# Substitutions in a minibinder against a DUF2203 protein

The target was a DUF2203 domain-containing protein from Stratiformator vulcanicus.

Target sequence: MTLAGANRRLPLVRKIAADIVALSHDLADREDRLKILRRRGRKQSTGSFHSDELDSIEEIVQRDQKTLEHYVAELSEVGGELRDASLGIVEFRGDWPEHDGPVFFGWLHPNDEITYWRPERSKLTDRRSVFEDSVAGREEFGDADSPESNGNTDG

Starting binder sequence: SSKVKKLLRKLKRAAANGGEFAFEEILQLLDEIKNELKNDKDMTEEELIEIYNELKSIVDKGFKDPEIKRELKKKIIEIFLVLFDKAEDQ

Folding the sequences together gives this model.
Amino acid sequence: MTLAGANRRLPLVRKIAADIVALSHDLADREDRLKILRRRGRKQSTGSFHSDELDSIEEIVQRDQKTLEHYVAELSEVGGELRDASLGIVEFRGDWPEHDGPVFFGWLHPNDEITYWRPERSKLTDRRSVFEDSVAGREEFGDADSPESNGNTDG
Amino acid sequence: SSKVKKLLRKLKRAAANGGEFAFEEILQLLDEIKNELKNDKDMTEEELIEIYNELKSIVDKGFKDPEIKRELKKKIIEIFLVLFDKAEDQ
Repeated sequence: MTLAGANRRLPLVRKIAADIVALSHDLADREDRLKILRRRGRKQSTGSFHSDELDSIEEIVQRDQKTLEHYVAELSEVGGELRDASLGIVEFRGDWPEHDGPVFFGWLHPNDEITYWRPERSKLTDRRSVFEDSVAGREEFGDADSPESNGNTDG
Repeated sequence: SSKVKKLLRKLKRAAANGGEFAFEEILQLLDEIKNELKNDKDMTEEELIEIYNELKSIVDKGFKDPEIKRELKKKIIEIFLVLFDKAEDQ
């Protein structure tokens, strides 16, 4: 996939990712509530503890986990790979013109466009801007000195 | 967009009246909606997303079988992926 191809899909990606982010936050809150209720249940009885609130929240969590799985599948249909559900980080497998090998293009909810790429085998934090010029000659010149002579130390 | 609104009403009615038994009619109506959207060059991105959301809502409200809902939502995504991938493609 090209950068332009991935960017053309973003109207769908933004919609799906917004649903993922919202549901992920709701799920996190409810899972925290379950932890509290389960701890209180163990303190109040010597056996298993069930309440109407506990049962209701467990049912909602199970339903919403399934819904989240479906949203991730929808994202995959448009070529997006979810990296972080809470932050809405989505990557797309593709090719970068001057890089040998596969890359990821990275989109961050709720941006209007992809902002970074990275080599496929790099760390998620090894992000390269898609907006920088291909400047192989500009930044490679280093200092004004000759590359072979100025490597010596003269104190 | 008057034609798309008519098709959306037909789709909603078919889902409400036939449910899972109207699956083939729903697929036909989705194909008709796709063709109308491809022919309407004045549609904005926002308008297309509104229709996408309406279609997903109709499927969620009109069907109970999770497999049928998933298949129809997959079809909806495929339609809109083509529309967005081919933006200004002629």

All structures and outcomes below were predicted by computation, and none was measured in an experiment.

## E45L

In helix 3 of the starting binder, E45 rested against target P11 and formed a salt bridge with target R14. The first mutant replaced it with leucine.

Predicted affinity decreased sharply, and the starting design remained the running best. The mutant could not be placed reliably on the target. Leucine cannot pair with arginine, so the loss of the salt bridge was a likely cause.

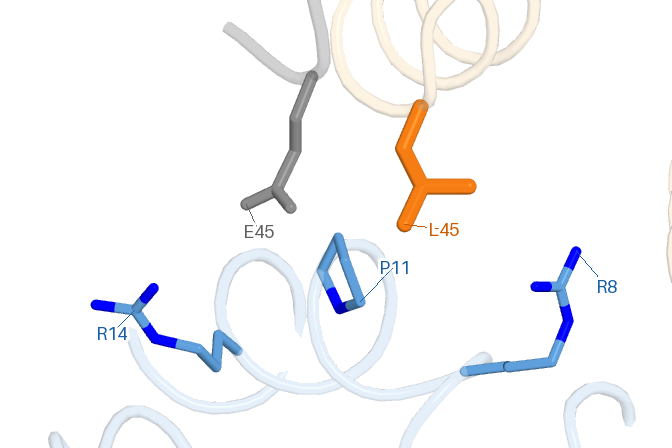
E45L near target R8, P11 and R14, with the old side chain in gray, the new one in orange and target residues in blue. The close-ups each come from a single predicted structure, whose polar contacts are dashed; the text follows the consensus of the predictions, so the two can differ.

## L81Y

Binder L81, in helix 4, lay against target R9, L12 and V78. It was changed to tyrosine.

Predicted binding was greatly reduced, and the substitution was dropped. No dependable model of the complex emerged, but a rigid, polar-tipped ring may have been too large for this partly hydrophobic site.

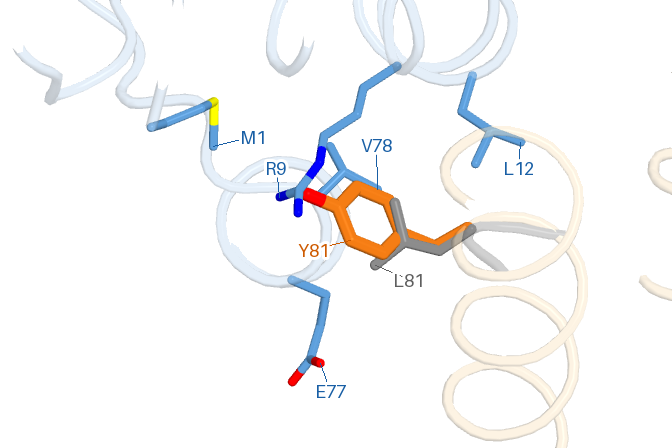
L81Y laid onto the earlier design's pose, with target M1, R9, L12, E77 and V78.

## K56T and I77R

Binder K56, which formed a salt bridge with target E74, became threonine. Binder I77, which leaned on target E74 and E77, became arginine.

The pair caused a large decrease in predicted affinity and was discarded. The binding arrangement was too uncertain to show new contacts. Arginine might seem suited to two glutamates, but it could have been hard to accommodate where isoleucine had packed. Losing the K56 bridge could equally have been responsible.

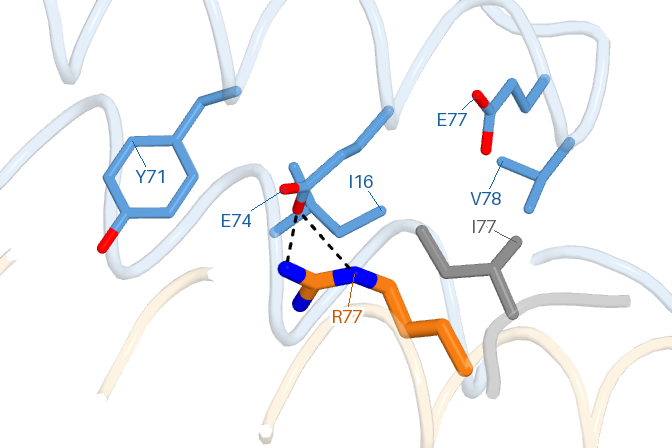
I77R among target I16, Y71, E74, E77 and V78.

## L81H

This mutant put histidine in place of binder L81, the leucine touching target R9, L12 and V78.

Predicted affinity fell steeply, so the starting design stayed the running best. As with tyrosine, the complex could not be modelled with confidence. Together, the two results suggested that this site tolerated polar rings poorly and preferred an aliphatic side chain.

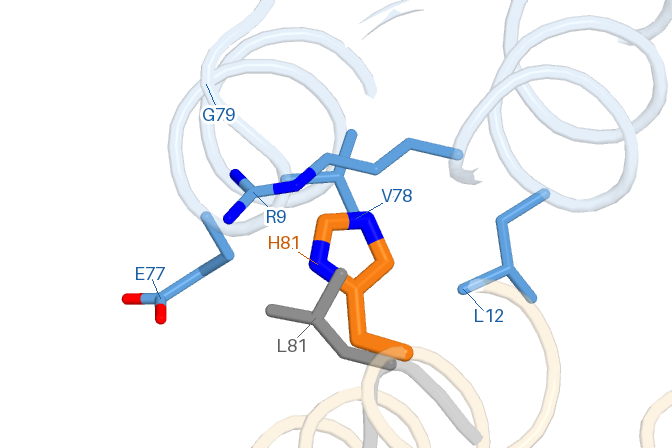
L81H superimposed on the earlier design's pose, with target R9, L12, E77, V78 and G79.

## I49M

Binder I49, in helix 3, touched target P11 and K15. It was replaced by methionine.

Predicted binding was improved, and this mutant became the running best. M49 kept both contacts and also reached target L12. Its longer, more flexible side chain probably fitted better over the nonpolar surface made by proline, leucine and the stem of the lysine.

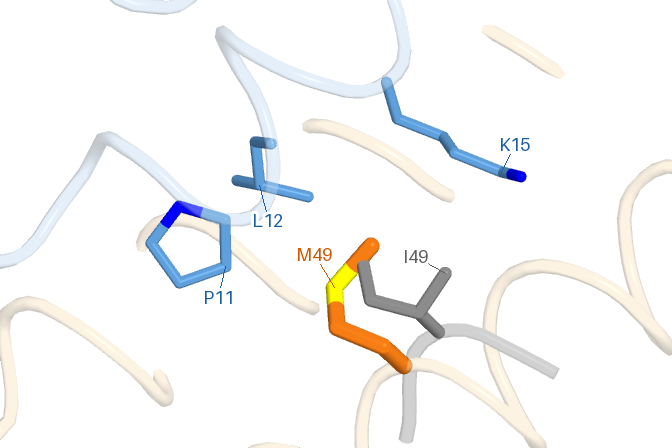
I49M beside target P11, L12 and K15.

## F84L

With M49 in place, binder F84, which covered target P11 and L12 from helix 4, was changed to leucine.

Predicted binding was essentially unchanged, and the running best kept F84. Leucine touched the same two residues, although binder F80 lost its contact with target L12. A nonpolar side chain seemed sufficient here, even without a ring.

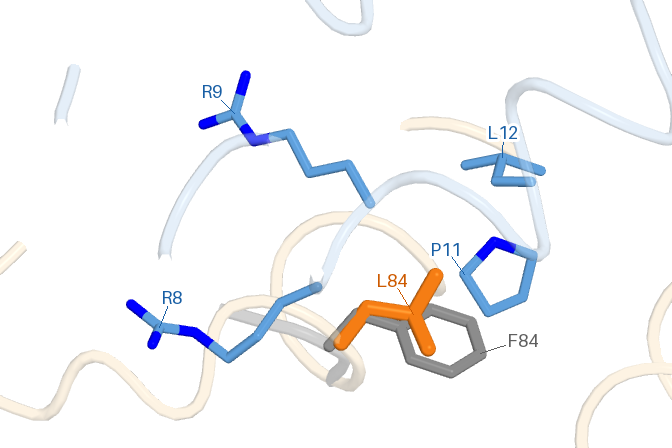
F84L with target R8, R9, P11 and L12.

## R70S, K74Q and I77V

Three substitutions in helix 4 came together: R70S, K74Q and I77V. In the running best, binder R70 touched target H70, binder K74 touched target E77, and binder I77 touched target E74.

Predicted affinity decreased, and the set was not adopted. S70 and V77 kept their partners, but Q74 only grazed target E77, and binder E78 no longer sat close to that like-charged residue. Shorter side chains and less positive charge near an acidic surface may have explained the decrease, though no single substitution could be blamed.

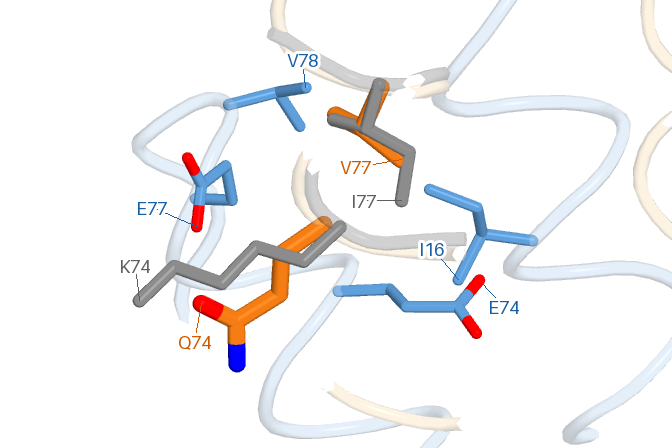
I77V and K74Q near target I16, E74, E77 and V78.

## N53D, K74Q and E88G

The next mutant combined N53D, K74Q and E88G. Beforehand, binder N53 only brushed target K15, binder K74 lay against target E77, and binder E88 touched target R8.

Predicted affinity increased, and all three substitutions entered the running best. D53 packed against target K15 and formed a salt bridge with it, whereas Q74 hardly reached target E77 and G88 made no lasting contact. The new charge pair was the most plausible source of the gain, although N53D was never tried alone.

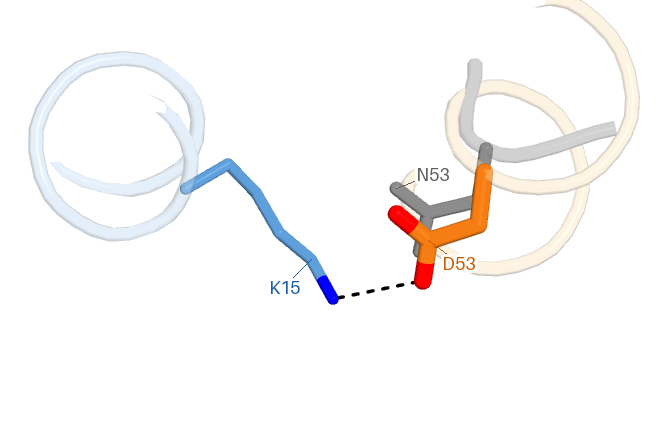
N53D next to target K15.

## K56N, R70Q and E78N

Binder K56 now paired with target D19, binder R70 rested on target H70, and binder E78 lay near the similarly charged target E77. They became asparagine, glutamine and asparagine, respectively.

There was no appreciable change in predicted binding, so the running best stood. Q70 touched and hydrogen-bonded to target H70, and N78 did the same with target E77, while N56 had no stable partner. The new hydrogen bonds and relief of repulsion may have offset the lost salt bridge.

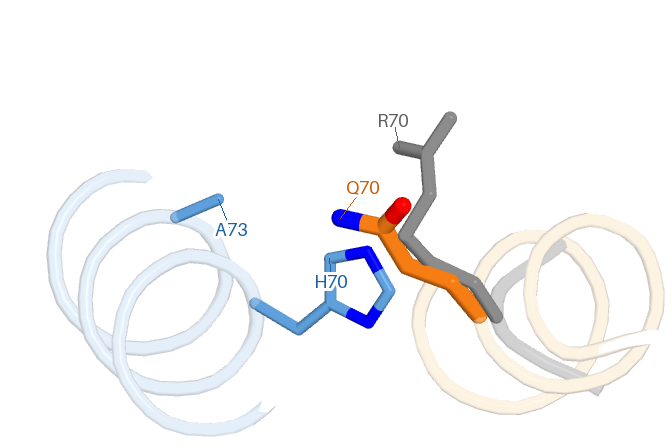
R70Q with target H70 and A73.

## Q74N, E78Y and F84K

This mutant carried Q74N, E78Y and F84K. Binder Q74 had skimmed target E77, binder E78 had sat close to the same glutamate, and binder F84 had covered target P11 and L12.

Predicted binding was severely reduced, and none of the three was kept. No trustworthy pose was obtained. Lysine at position 84 was a reasonable suspect, since it brought a positive charge to a nonpolar patch bordered by arginines, but the other substitutions could have contributed.

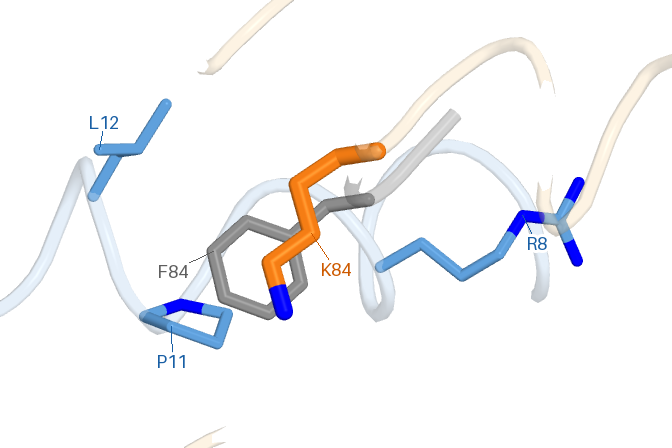
F84K near target R8, P11 and L12.

## I79V and F84L

Binder I79, which had no consistent contact with the target, became valine. Binder F84, lying over target P11 and L12, became leucine.

Predicted affinity stayed about the same, and the running best was retained. V79 also stayed out of the interface, while L84 touched target R9, P11 and L12. This agreed with the earlier indication that leucine could stand in for phenylalanine without an advantage.

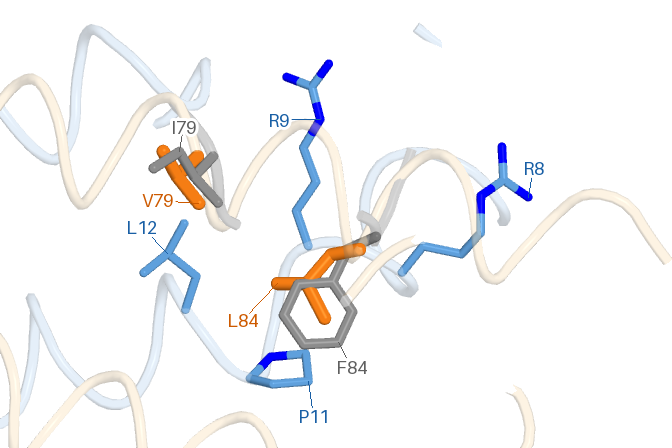
F84L and I79V with target R8, R9, P11 and L12.

## R70S and E78R

Binder R70, in contact with target H70, was shortened to serine. Binder E78, still near the negative charge of target E77, was switched to arginine.

The pair improved predicted binding and was carried forward. R78 lay against target E77 and formed a salt bridge with it, while S70 still touched target H70. In addition, binder E67 gained a hydrogen bond to target H70, and binder Q74 settled against target E77. Turning repulsion into attraction probably helped, although its effect could not be separated from that of R70S.

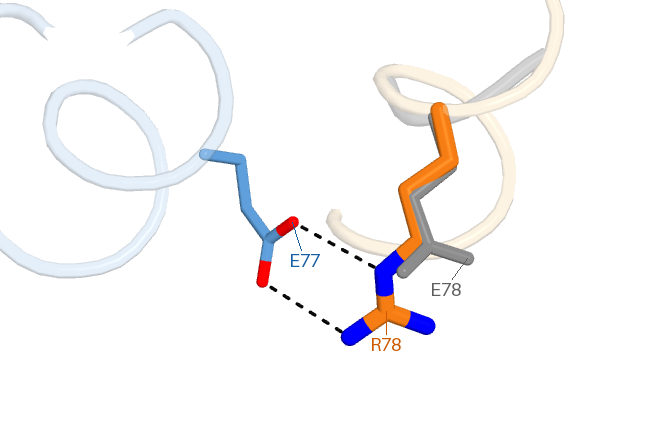
E78R beside target E77, with the old binder laid onto the new pose.

## F84Y

Tyrosine replaced binder F84, adding a hydroxyl to the ring that contacted target P11 and L12.

Predicted affinity decreased, so phenylalanine stayed. Y84 touched the same two residues, and the contacts alone did not explain the result. One possibility was that the hydroxyl lost access to water without finding a hydrogen-bond partner.

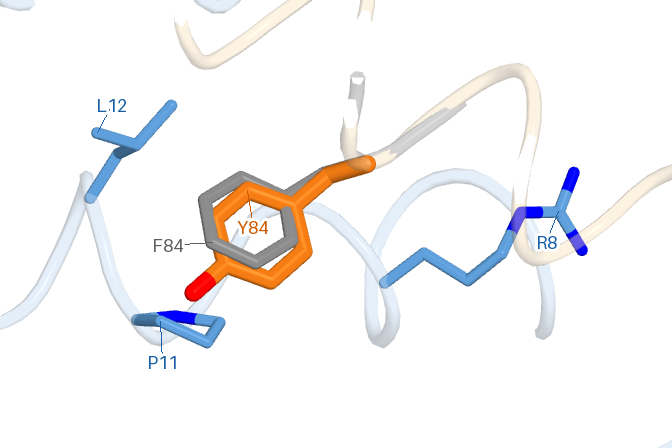
F84Y alongside target R8, P11 and L12.

## M49V

Binder M49, which at this stage lay against target P11 and K15, was changed to valine.

Predicted binding was reduced, and the running best kept methionine. V49 scarcely reached either residue, and a new hydrogen bond from binder S70 to target H70 evidently did not compensate. Since methionine had also outperformed isoleucine, this position appeared to need more reach than a beta-branched side chain offered.

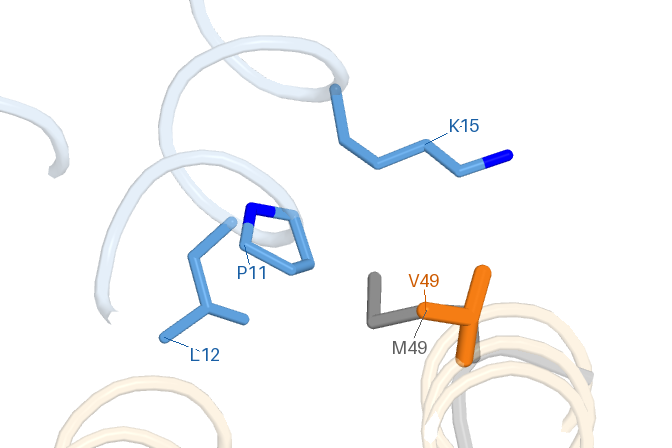
M49V with target P11, L12 and K15.

## I77V and L81V

Binder I77 now touched target I16 and E74, and binder L81 touched target R9 and V78. Both were replaced by valine.

Predicted affinity increased, making this mutant the running best. V77 contacted target E74 and E77, while V81 retained target R9 and V78. Binder K56 moved its salt bridge from target D19 back to target E74, and binder Q74 gained contact with target A73. The smaller side chains may have let helix 4 sit more snugly. Neither was tried alone, and I77V had earlier been part of an unfavorable set, so its value may have depended on its neighbors.

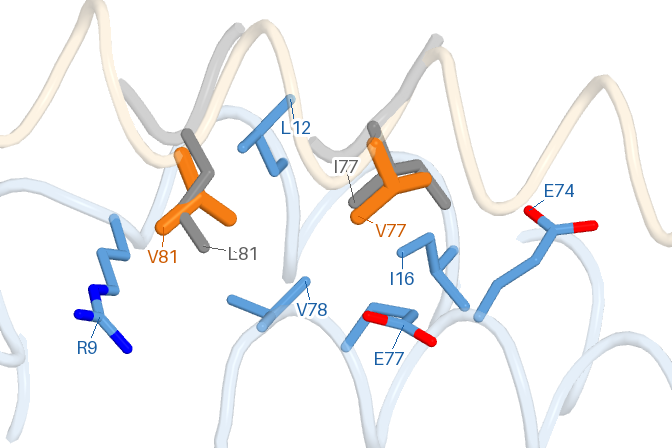
I77V and L81V among target R9, L12, I16, E74, E77 and V78.

## The resulting design

The double-valine mutant was the best overall, with predicted binding greatly improved over the start and a confidently modelled interface. It carried I49M, N53D, R70S, K74Q, I77V, E78R, L81V and E88G.

Final binder sequence: SSKVKKLLRKLKRAAANGGEFAFEEILQLLDEIKNELKNDKDMTEEELMEIYDELKSIVDKGFKDPEIKSELKQKIVRIFVVLFDKAGDQ

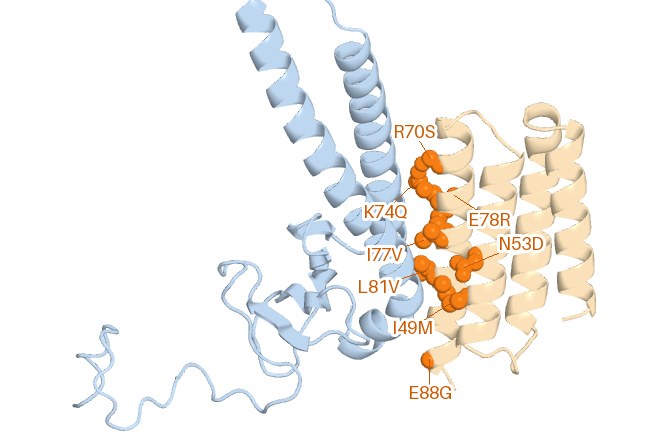
The whole final complex, with the target in pale blue, the binder in pale orange and side chains that differ from the start as orange spheres.

## What the target wanted from a binder

The predictions favored nonpolar side chains from binder helices 3 and 4 over target P11, L12 and V78. Position 49 did best with the reach of methionine, and position 84 accepted phenylalanine or leucine, while binder Y52 and F80 lay against target L12. Positions 77 and 81 suited compact aliphatic residues, with a pair of valines preferred in the final setting.

Around this center, the predictions favored complementary charges. Acidic binder residues E45, D53 and D85 met target R14, K15 and R9, respectively, and binder E67 met target K66. Basic binder residues K56 and R78 met target E74 and E77. Of these pairings, only that of E45 was probed by a single substitution.

The changes to avoid, by the same predictions, were leucine in place of the acid at binder position 45, a short side chain at 49, a polar ring at 81 and tyrosine at 84. Arginine at 77 and lysine at 84 were also suspect, although each appeared only alongside other substitutions.